The surface this binder covers, on a DUF1905 domain-containing protein, has two kinds of chemistry. Aromatic side chains from loops and strands form a greasy patch, and beside it lie polar strand residues and several positive charges. The binder is a 94-residue miniprotein that meets this surface mainly with its strands. Every structure and every effect on binding described here is computed by a prediction model, not measured.

Target sequence: MEHEFEFDAQLRLWDARKSDSWTFADLPTSVADEIADLAEGVARGFGSVRVEVTIGTSTWRTSIFPGATTYVLPVKAAVRRAQGVEAGDVARVRLGLVDV

Starting binder sequence: NNDKVKKYKVLVFISLPDGDEETIDLEVEMTANEAVDLIKKIVEKRIGKSKSLSKFIEEVREEALKKKYVFLTWVEIKGEDETDLMIIIRELPQ

Structure prediction before any mutation:
């Protein structure tokens, strides 16, 4: 990956009132600002950005999306199970831009 | 009764058990019911049909008829296979 980032992010439920909500990691705003600059001119629709993500031993491709204040990274149940993490935990995230 | 033609941005995020995650990112001009019907067709083509999925799609419809911004997620686990779905619908200004 030409554009890679590494950061800590707390996993959180999208809606804390719902126990079966998706789990997300908020990107630090400094990282999100850099990504927004790099993705300018190629963004479509909602502005989602294709990424390759590594948490622990899990690597997968997904998209990040603009949330209320920053990009949000969905962290699917299979990854959470494999890495033994859940909403409330802090995860070390490596994230590389794909097709940017 | 009040489901008029409006402009919507629609994001559908689909993660299937076999690895790849798909994003469908659209801008449409139609009623909320028509937009949800389109989403239903897209989703059922990729995931297949189920009672659980149908119930979720109707929840999306209820929300889209009431709100200008809908963000709903659905997860189905069958054995070791997981399917994830995220649907976002945003009404644009006229």
């Amino acid at each position: 990956m030409e554009h890679e980032f590494e950061f800590d992010a707390q996993l959180r439920l999208w809606d804390a009132r719902k126990s079966d909500s998706w789990t997300f990691a908020d990107l630090p705003t400094s990282v999100a600002d850099e990504i927004a600059d790099l993705a300018e001119g190629v963004a479509r629709g909602f502005g989602s950005v294709r990424v390759e993500v590594t948490i622990g031993t899990s690597t997968w491709r997904t998209s990040i999306f603009p949330g209320a204040t920053t990009y949000v990274l969905p962290v699917k149940a299979a990854v959470r199970r494999a890495q033994g993490v859940e909403a409330g935990d802090v995860a070390r995230v490596r994230l590389g831009l794909v097709d940017v | 009764n009040n489901d008029k033609v409006k402009k919507y941005k629609v994001l559908v995020f689909i993660s299937l058990p076999d690895g790849d995650e798909e994003t469908i990112d659209l801008e449409v001009e139609m009623t909320a019911n028509e937009a949800v019907d389109l989403i239903k067709k897209i989703v059922e083509k990729r995931i297949g049909k189920s009672k659980s999925l149908s119930k979720f799609i109707e929840e999306v419809r209820e929300e889209a008829l009431k709100k200008k911004y809908v963000f709903l997620t659905w997860v189905e686990i069958k054995g070791e296979d997981e399917t994830d779905l995220m649907i976002i619908i945003r009404e644009l200004p006229q």

Each mutant is made from the best design so far, called the reference, and compared with it. All substitutions are in the binder.

We begin with methionine 86 to phenylalanine, and predicted affinity shows no real departure from the reference. On the fourth strand, methionine rests against target Trp22, Phe24 and Phe65. The ring keeps these partners and adds target Pro74, apparently without benefit, so methionine stays.

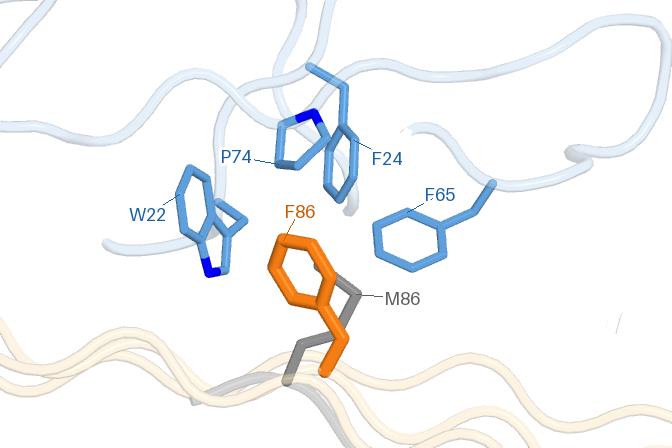
Methionine 86 to phenylalanine, with the old side chain gray, the new one orange, and target Trp22, Phe24, Phe65 and Pro74 blue. These views use one predicted model apiece and draw its polar contacts as dashes; the text counts only contacts that most of the models share.

Per the model, valine 10 to alanine with glutamate 59 to glutamine probably does not alter affinity. Position 10, on the first strand, only grazes target Phe46 with either side chain, and position 59, on the second helix, has no lasting contact in this comparison. Neither substitution is kept.

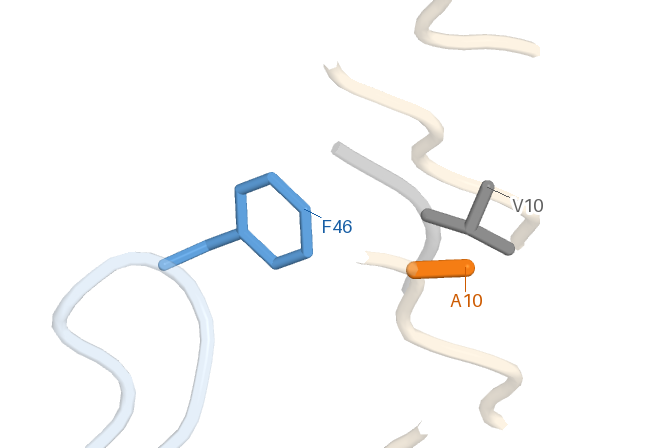
Valine 10 to alanine, with target Phe46.

Bearing phenylalanine 13 to tyrosine, the binder is expected to bind about as strongly. This first-strand ring still meets target Trp22 and Phe65 but leaves Pro74 as the binder shifts. Polar contacts are both gained and lost elsewhere, perhaps cancelling out, and phenylalanine remains.

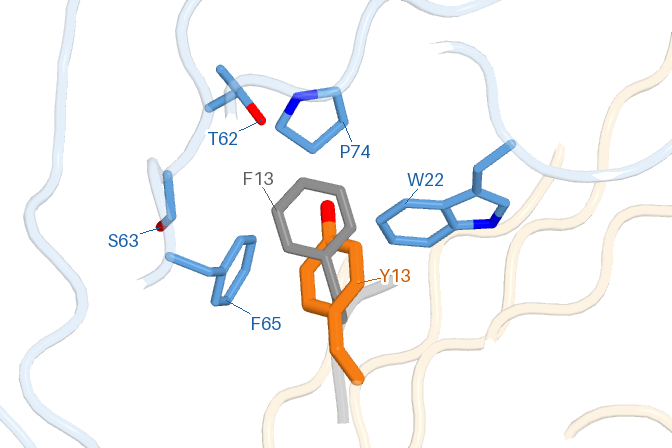
Phenylalanine 13 to tyrosine, with target Trp22, Phe65 and Pro74 among its neighbours.

Following lysine 9 to glutamate, the modelled complex is about equally stable. Lysine, on the first strand, lies against target Phe46 and hydrogen bonds to the backbone of Gly45. Glutamate touches both without that bond, suggesting that neither the bond nor the sign of the charge matters much. The reference stands.

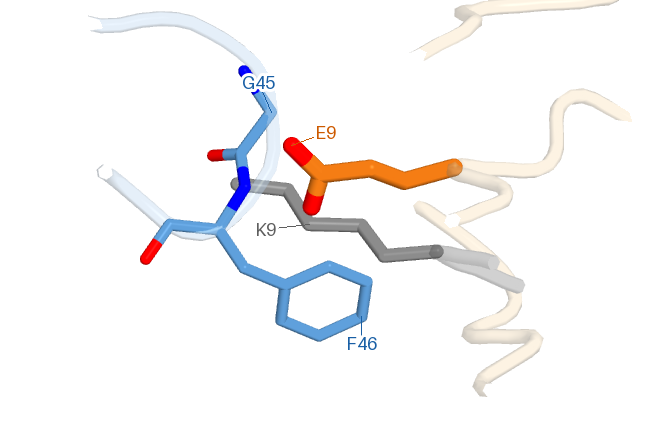
Lysine 9 to glutamate, with target Gly45 and Phe46.

It would seem that lysine 9 to leucine leaves predicted affinity higher. Leucine also gives up the hydrogen bond and settles against target Gly45 and Phe46, but a nonpolar side chain probably suits the aromatic ring better than either charge does. Elsewhere, binder Glu21 gains contact with target Trp60, and binder Thr23 with target Phe65. This mutant becomes the reference.

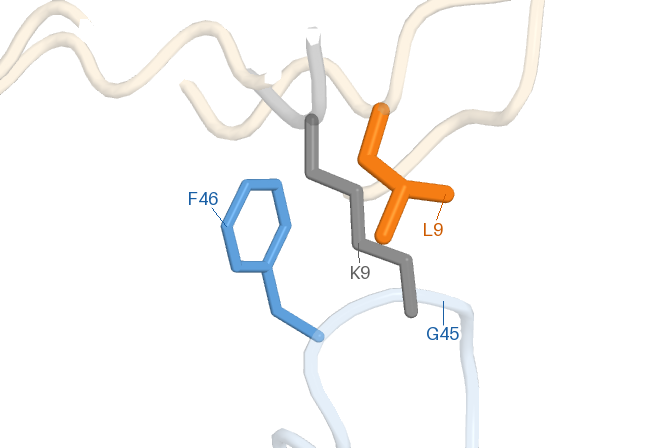
Lysine 9 to leucine, with target Gly45 and Phe46.

For aspartate 25 to asparagine, the affinity prediction is a decline from the reference. The second-strand aspartate lies along target Gly45 and Phe46, hydrogen bonding to the Phe46 backbone and to Ser48. Asparagine merely brushes Phe46, and the binder shifts, so the amide may be a poorer acceptor here than the carboxylate. Aspartate stays.

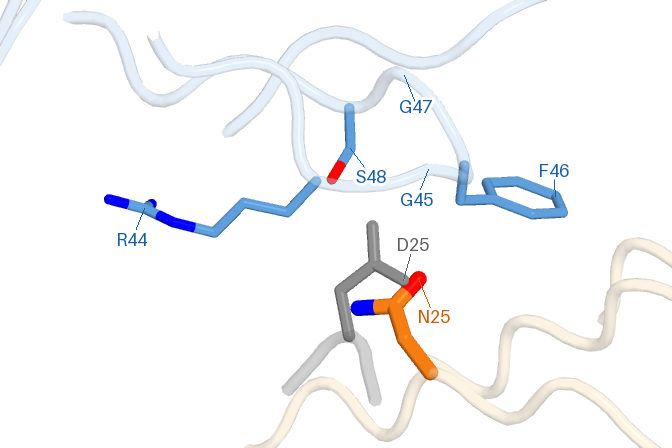
Aspartate 25 to asparagine, with the target loop from Arg44 to Ser48.

Asparagine 33 to serine with aspartate 84 to leucine probably makes little difference to affinity, according to the model. Position 33, on the first helix, has no stable target contact, while position 84, on the fourth strand, leans on target Trp22 with either side chain. The pair is set aside.

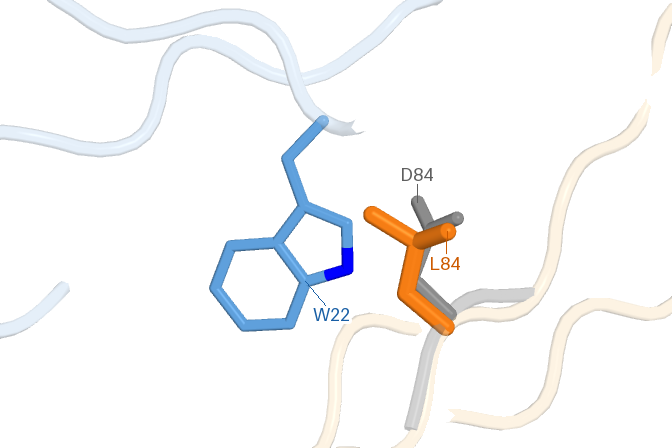
Aspartate 84 to leucine, with target Trp22.

Carrying leucine 9 to methionine and aspartate 20 to glutamate, the binder is predicted to bind less strongly. Methionine keeps leucine's contacts with target Gly45 and Phe46. Binder loop position 20, however, loses its packing and hydrogen bond with target Arg61, and the binder moves. That makes the loop the likelier cause, although this mutant cannot separate the two. Neither is kept.

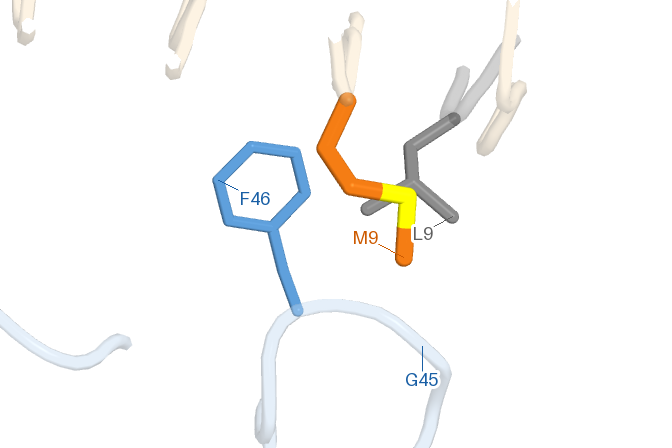
Leucine 9 to methionine, with target Gly45 and Phe46.

After threonine 23 to phenylalanine, the computed complex is less stable. Threonine, on the second strand, hydrogen bonds to target Ser63 and touches Phe65. The ring contacts both, plus target Pro74, but cannot form the bond. Extra packing seems a poor trade for the small hydroxyl group, and threonine remains.

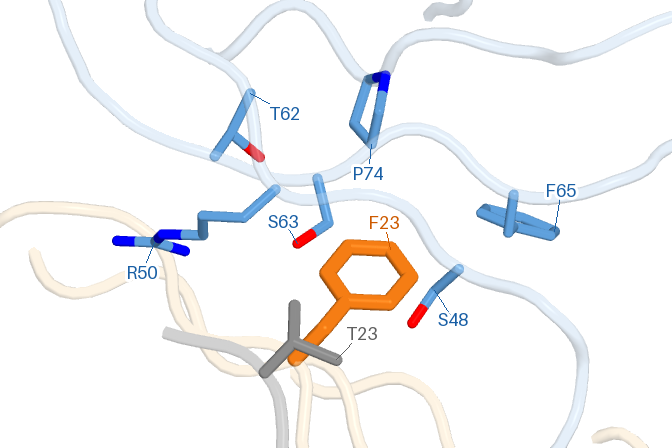
Threonine 23 to phenylalanine, with target residues including Ser63, Phe65 and Pro74.

Aspartate 20 to glutamate, now alone, appears to leave predicted affinity lower. The hydrogen bond to the backbone of target Arg61 disappears again, and neighbouring binder Glu21 loses its hold on target Arg50 and Trp60. Since the charge is unchanged, the extra methylene probably misplaces the carboxylate. Aspartate is retained.

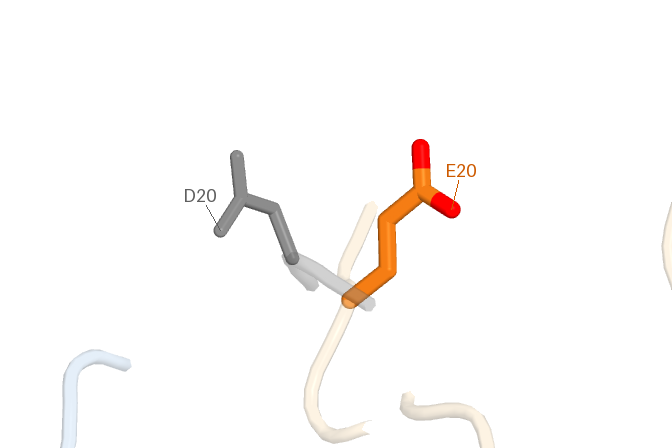
Aspartate 20 to glutamate, with the old binder superimposed on the new pose.

With isoleucine 87 to valine, computed affinity stays level with the reference. Neither side chain at this fourth-strand position makes sustained contact with the target, so trimming a methyl group has little to act on. Isoleucine stays.

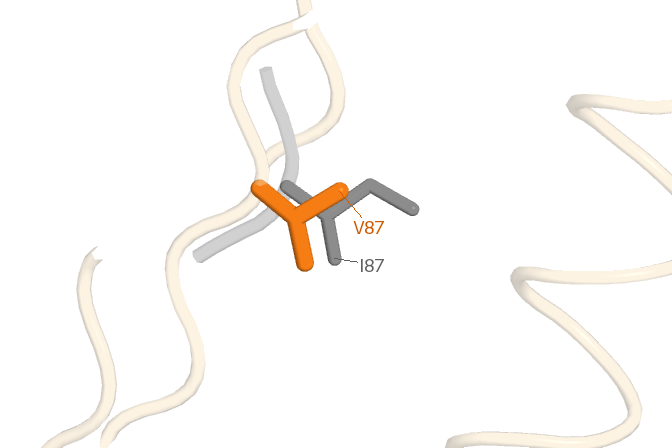
Isoleucine 87 to valine, with no target residue near enough to draw.

Per the model, leucine 9 to lysine with aspartate 25 to asparagine probably lowers affinity sharply. Lysine touches target Phe46 but not Gly45, and asparagine loses the hydrogen bonds to target Phe46 and Ser48. The binder shifts, and its loop loses bonds to target Arg61 and Lys76. Each residue has already fared worse singly, so both likely contribute, and neither is adopted.

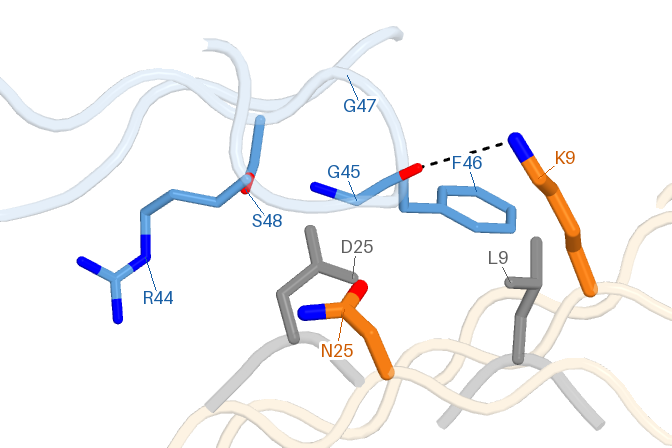
Leucine 9 to lysine and aspartate 25 to asparagine, with target Arg44 through Ser48.

Bearing leucine 11 to methionine and glycine 19 to aspartate, the binder has essentially unchanged predicted binding strength. Methionine, on the first strand, meets target Phe46 and Phe65 as leucine does. Loop position 19 bonds to target Lys76 through its own backbone, which either residue can supply. The reference is unchanged.

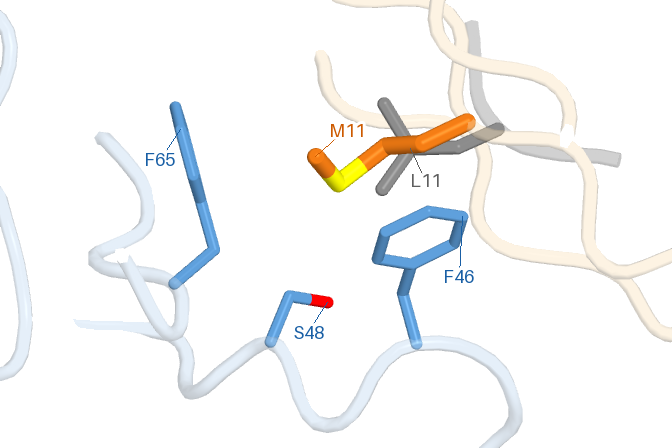
Leucine 11 to methionine, with target Phe46, Ser48 and Phe65.

Following valine 75 to tyrosine and aspartate 84 to leucine, the modelled complex is more stable. Valine, on the third strand, hardly reaches the target's Asp20 and Trp22, whereas the larger tyrosine lies against the target's Asp20 and Ser21. Binder Leu84 keeps the contact with target Trp22, and binder Glu80 and Glu82 gain salt bridges to target Arg81 and Arg80, respectively. Leu84 made little difference in its earlier pairing, which points to tyrosine, though the two may cooperate. Both enter the reference.

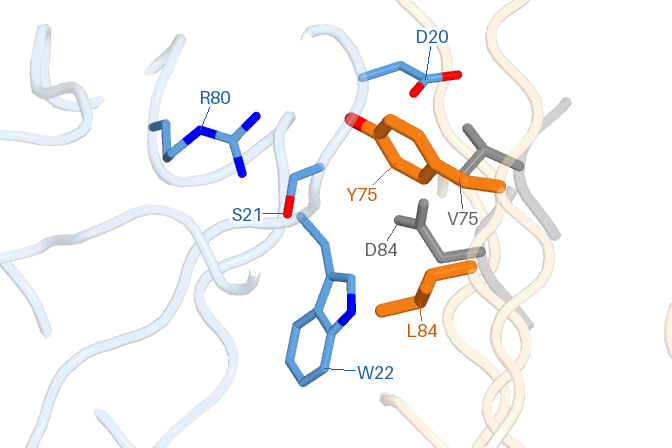
Valine 75 to tyrosine and aspartate 84 to leucine, with target Asp20, Ser21, Trp22 and Arg80.

It would seem that aspartate 20 to tyrosine leaves predicted affinity far lower. Tyrosine abandons target Arg61 and finds no lasting partner, while the flanking binder residues lose hydrogen bonds to target Lys76, Arg50 and Trp60. As with glutamate, a larger residue appears to unseat the loop. Aspartate stays.

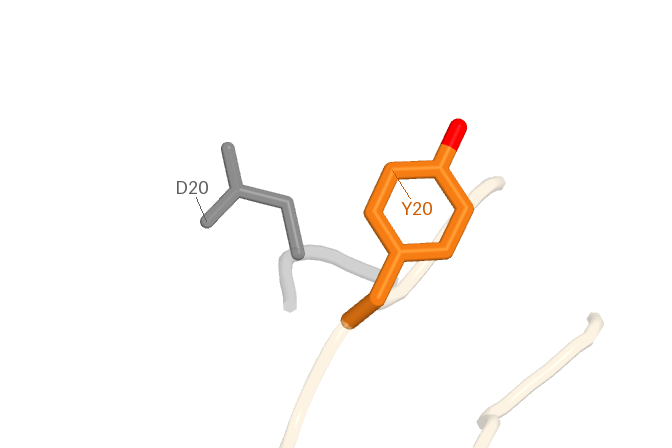
Aspartate 20 to tyrosine, with the old binder overlaid on the new pose.

For proline 17 to isoleucine, the prediction is a drop in affinity. Both loop residues only skim target Lys76 and Ala78, but isoleucine also approaches target Arg81, which loses its salt bridge to binder Glu80. Isoleucine may disturb that pairing, or proline's rigidity may help shape the loop. Proline is kept.

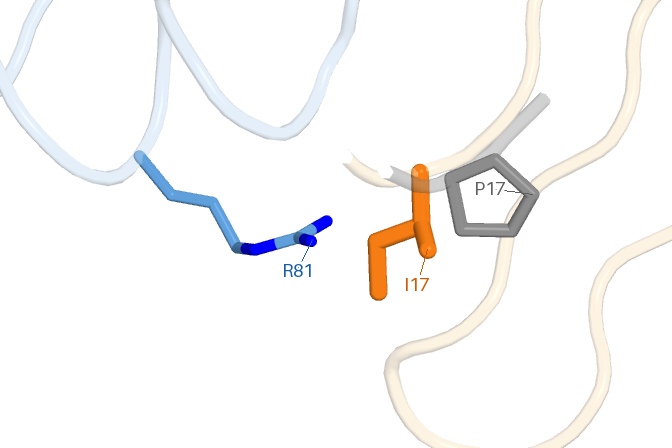
Proline 17 to isoleucine, with target Arg81.

According to the model, glutamate 21 to aspartate probably boosts affinity greatly. This loop residue keeps its backbone hydrogen bonds to target Arg50 and Arg61 and its bond to Thr62. It gives up target Trp60, and simple contact with target Lys76 becomes a salt bridge. The shorter side chain plausibly places the charge better while the backbone stays paired. The gain comes even though binder Thr23 loses target Phe65 and binder Asp25 loses target Phe46. This mutant becomes the reference.

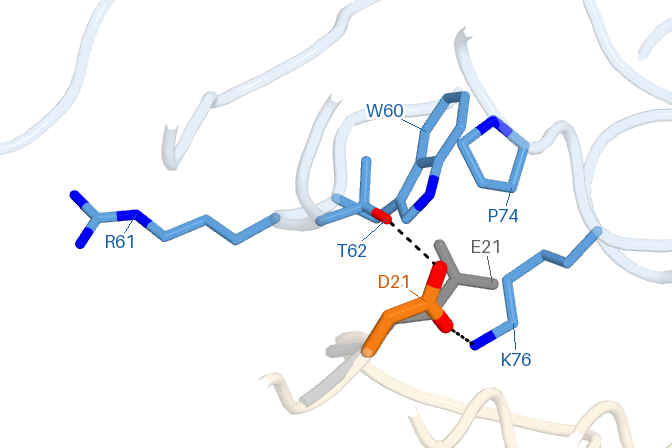
Glutamate 21 to aspartate, with target Trp60, Arg61, Thr62, Pro74 and Lys76.

That design is the best overall, with a confidently modelled interface and predicted binding far better than at the start. It carries lysine 9 to leucine, glutamate 21 to aspartate, valine 75 to tyrosine and aspartate 84 to leucine.

Final binder sequence: NNDKVKKYLVLVFISLPDGDDETIDLEVEMTANEAVDLIKKIVEKRIGKSKSLSKFIEEVREEALKKKYVFLTWYEIKGEDETLLMIIIRELPQ

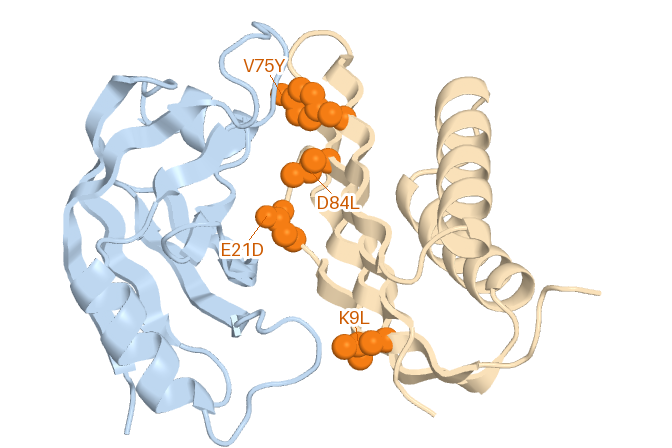
The whole final complex, with the target pale blue, the binder pale orange, and side chains that differ from the start as orange spheres.

Over this target's aromatic patch, the predictions favor a largely nonpolar face. Binder Leu9, Leu11 and Ile88 cover target Phe46, binder Leu11, Phe13 and Met86 meet target Phe65, and binder Tyr75 and Leu84 together cover the target loop around Trp22. Position 9 does better with leucine than with either charge, while positions 11, 13 and 86 tolerate the similar side chains tried.

On the polar side, the predictions favor precise fit: short acidic side chains at binder positions 20 and 21 for target Arg61, Thr62 and Lys76, a small hydroxyl-bearing residue at 23 for target Ser63, and proline at 17. Binder Glu80 and Glu82 pair with the target's helical arginines. What to avoid is longer side chains at 20 and 21, an aromatic ring at 23, isoleucine at 17 and asparagine at 25, though that last comparison was made while binder Asp25 still held target Phe46.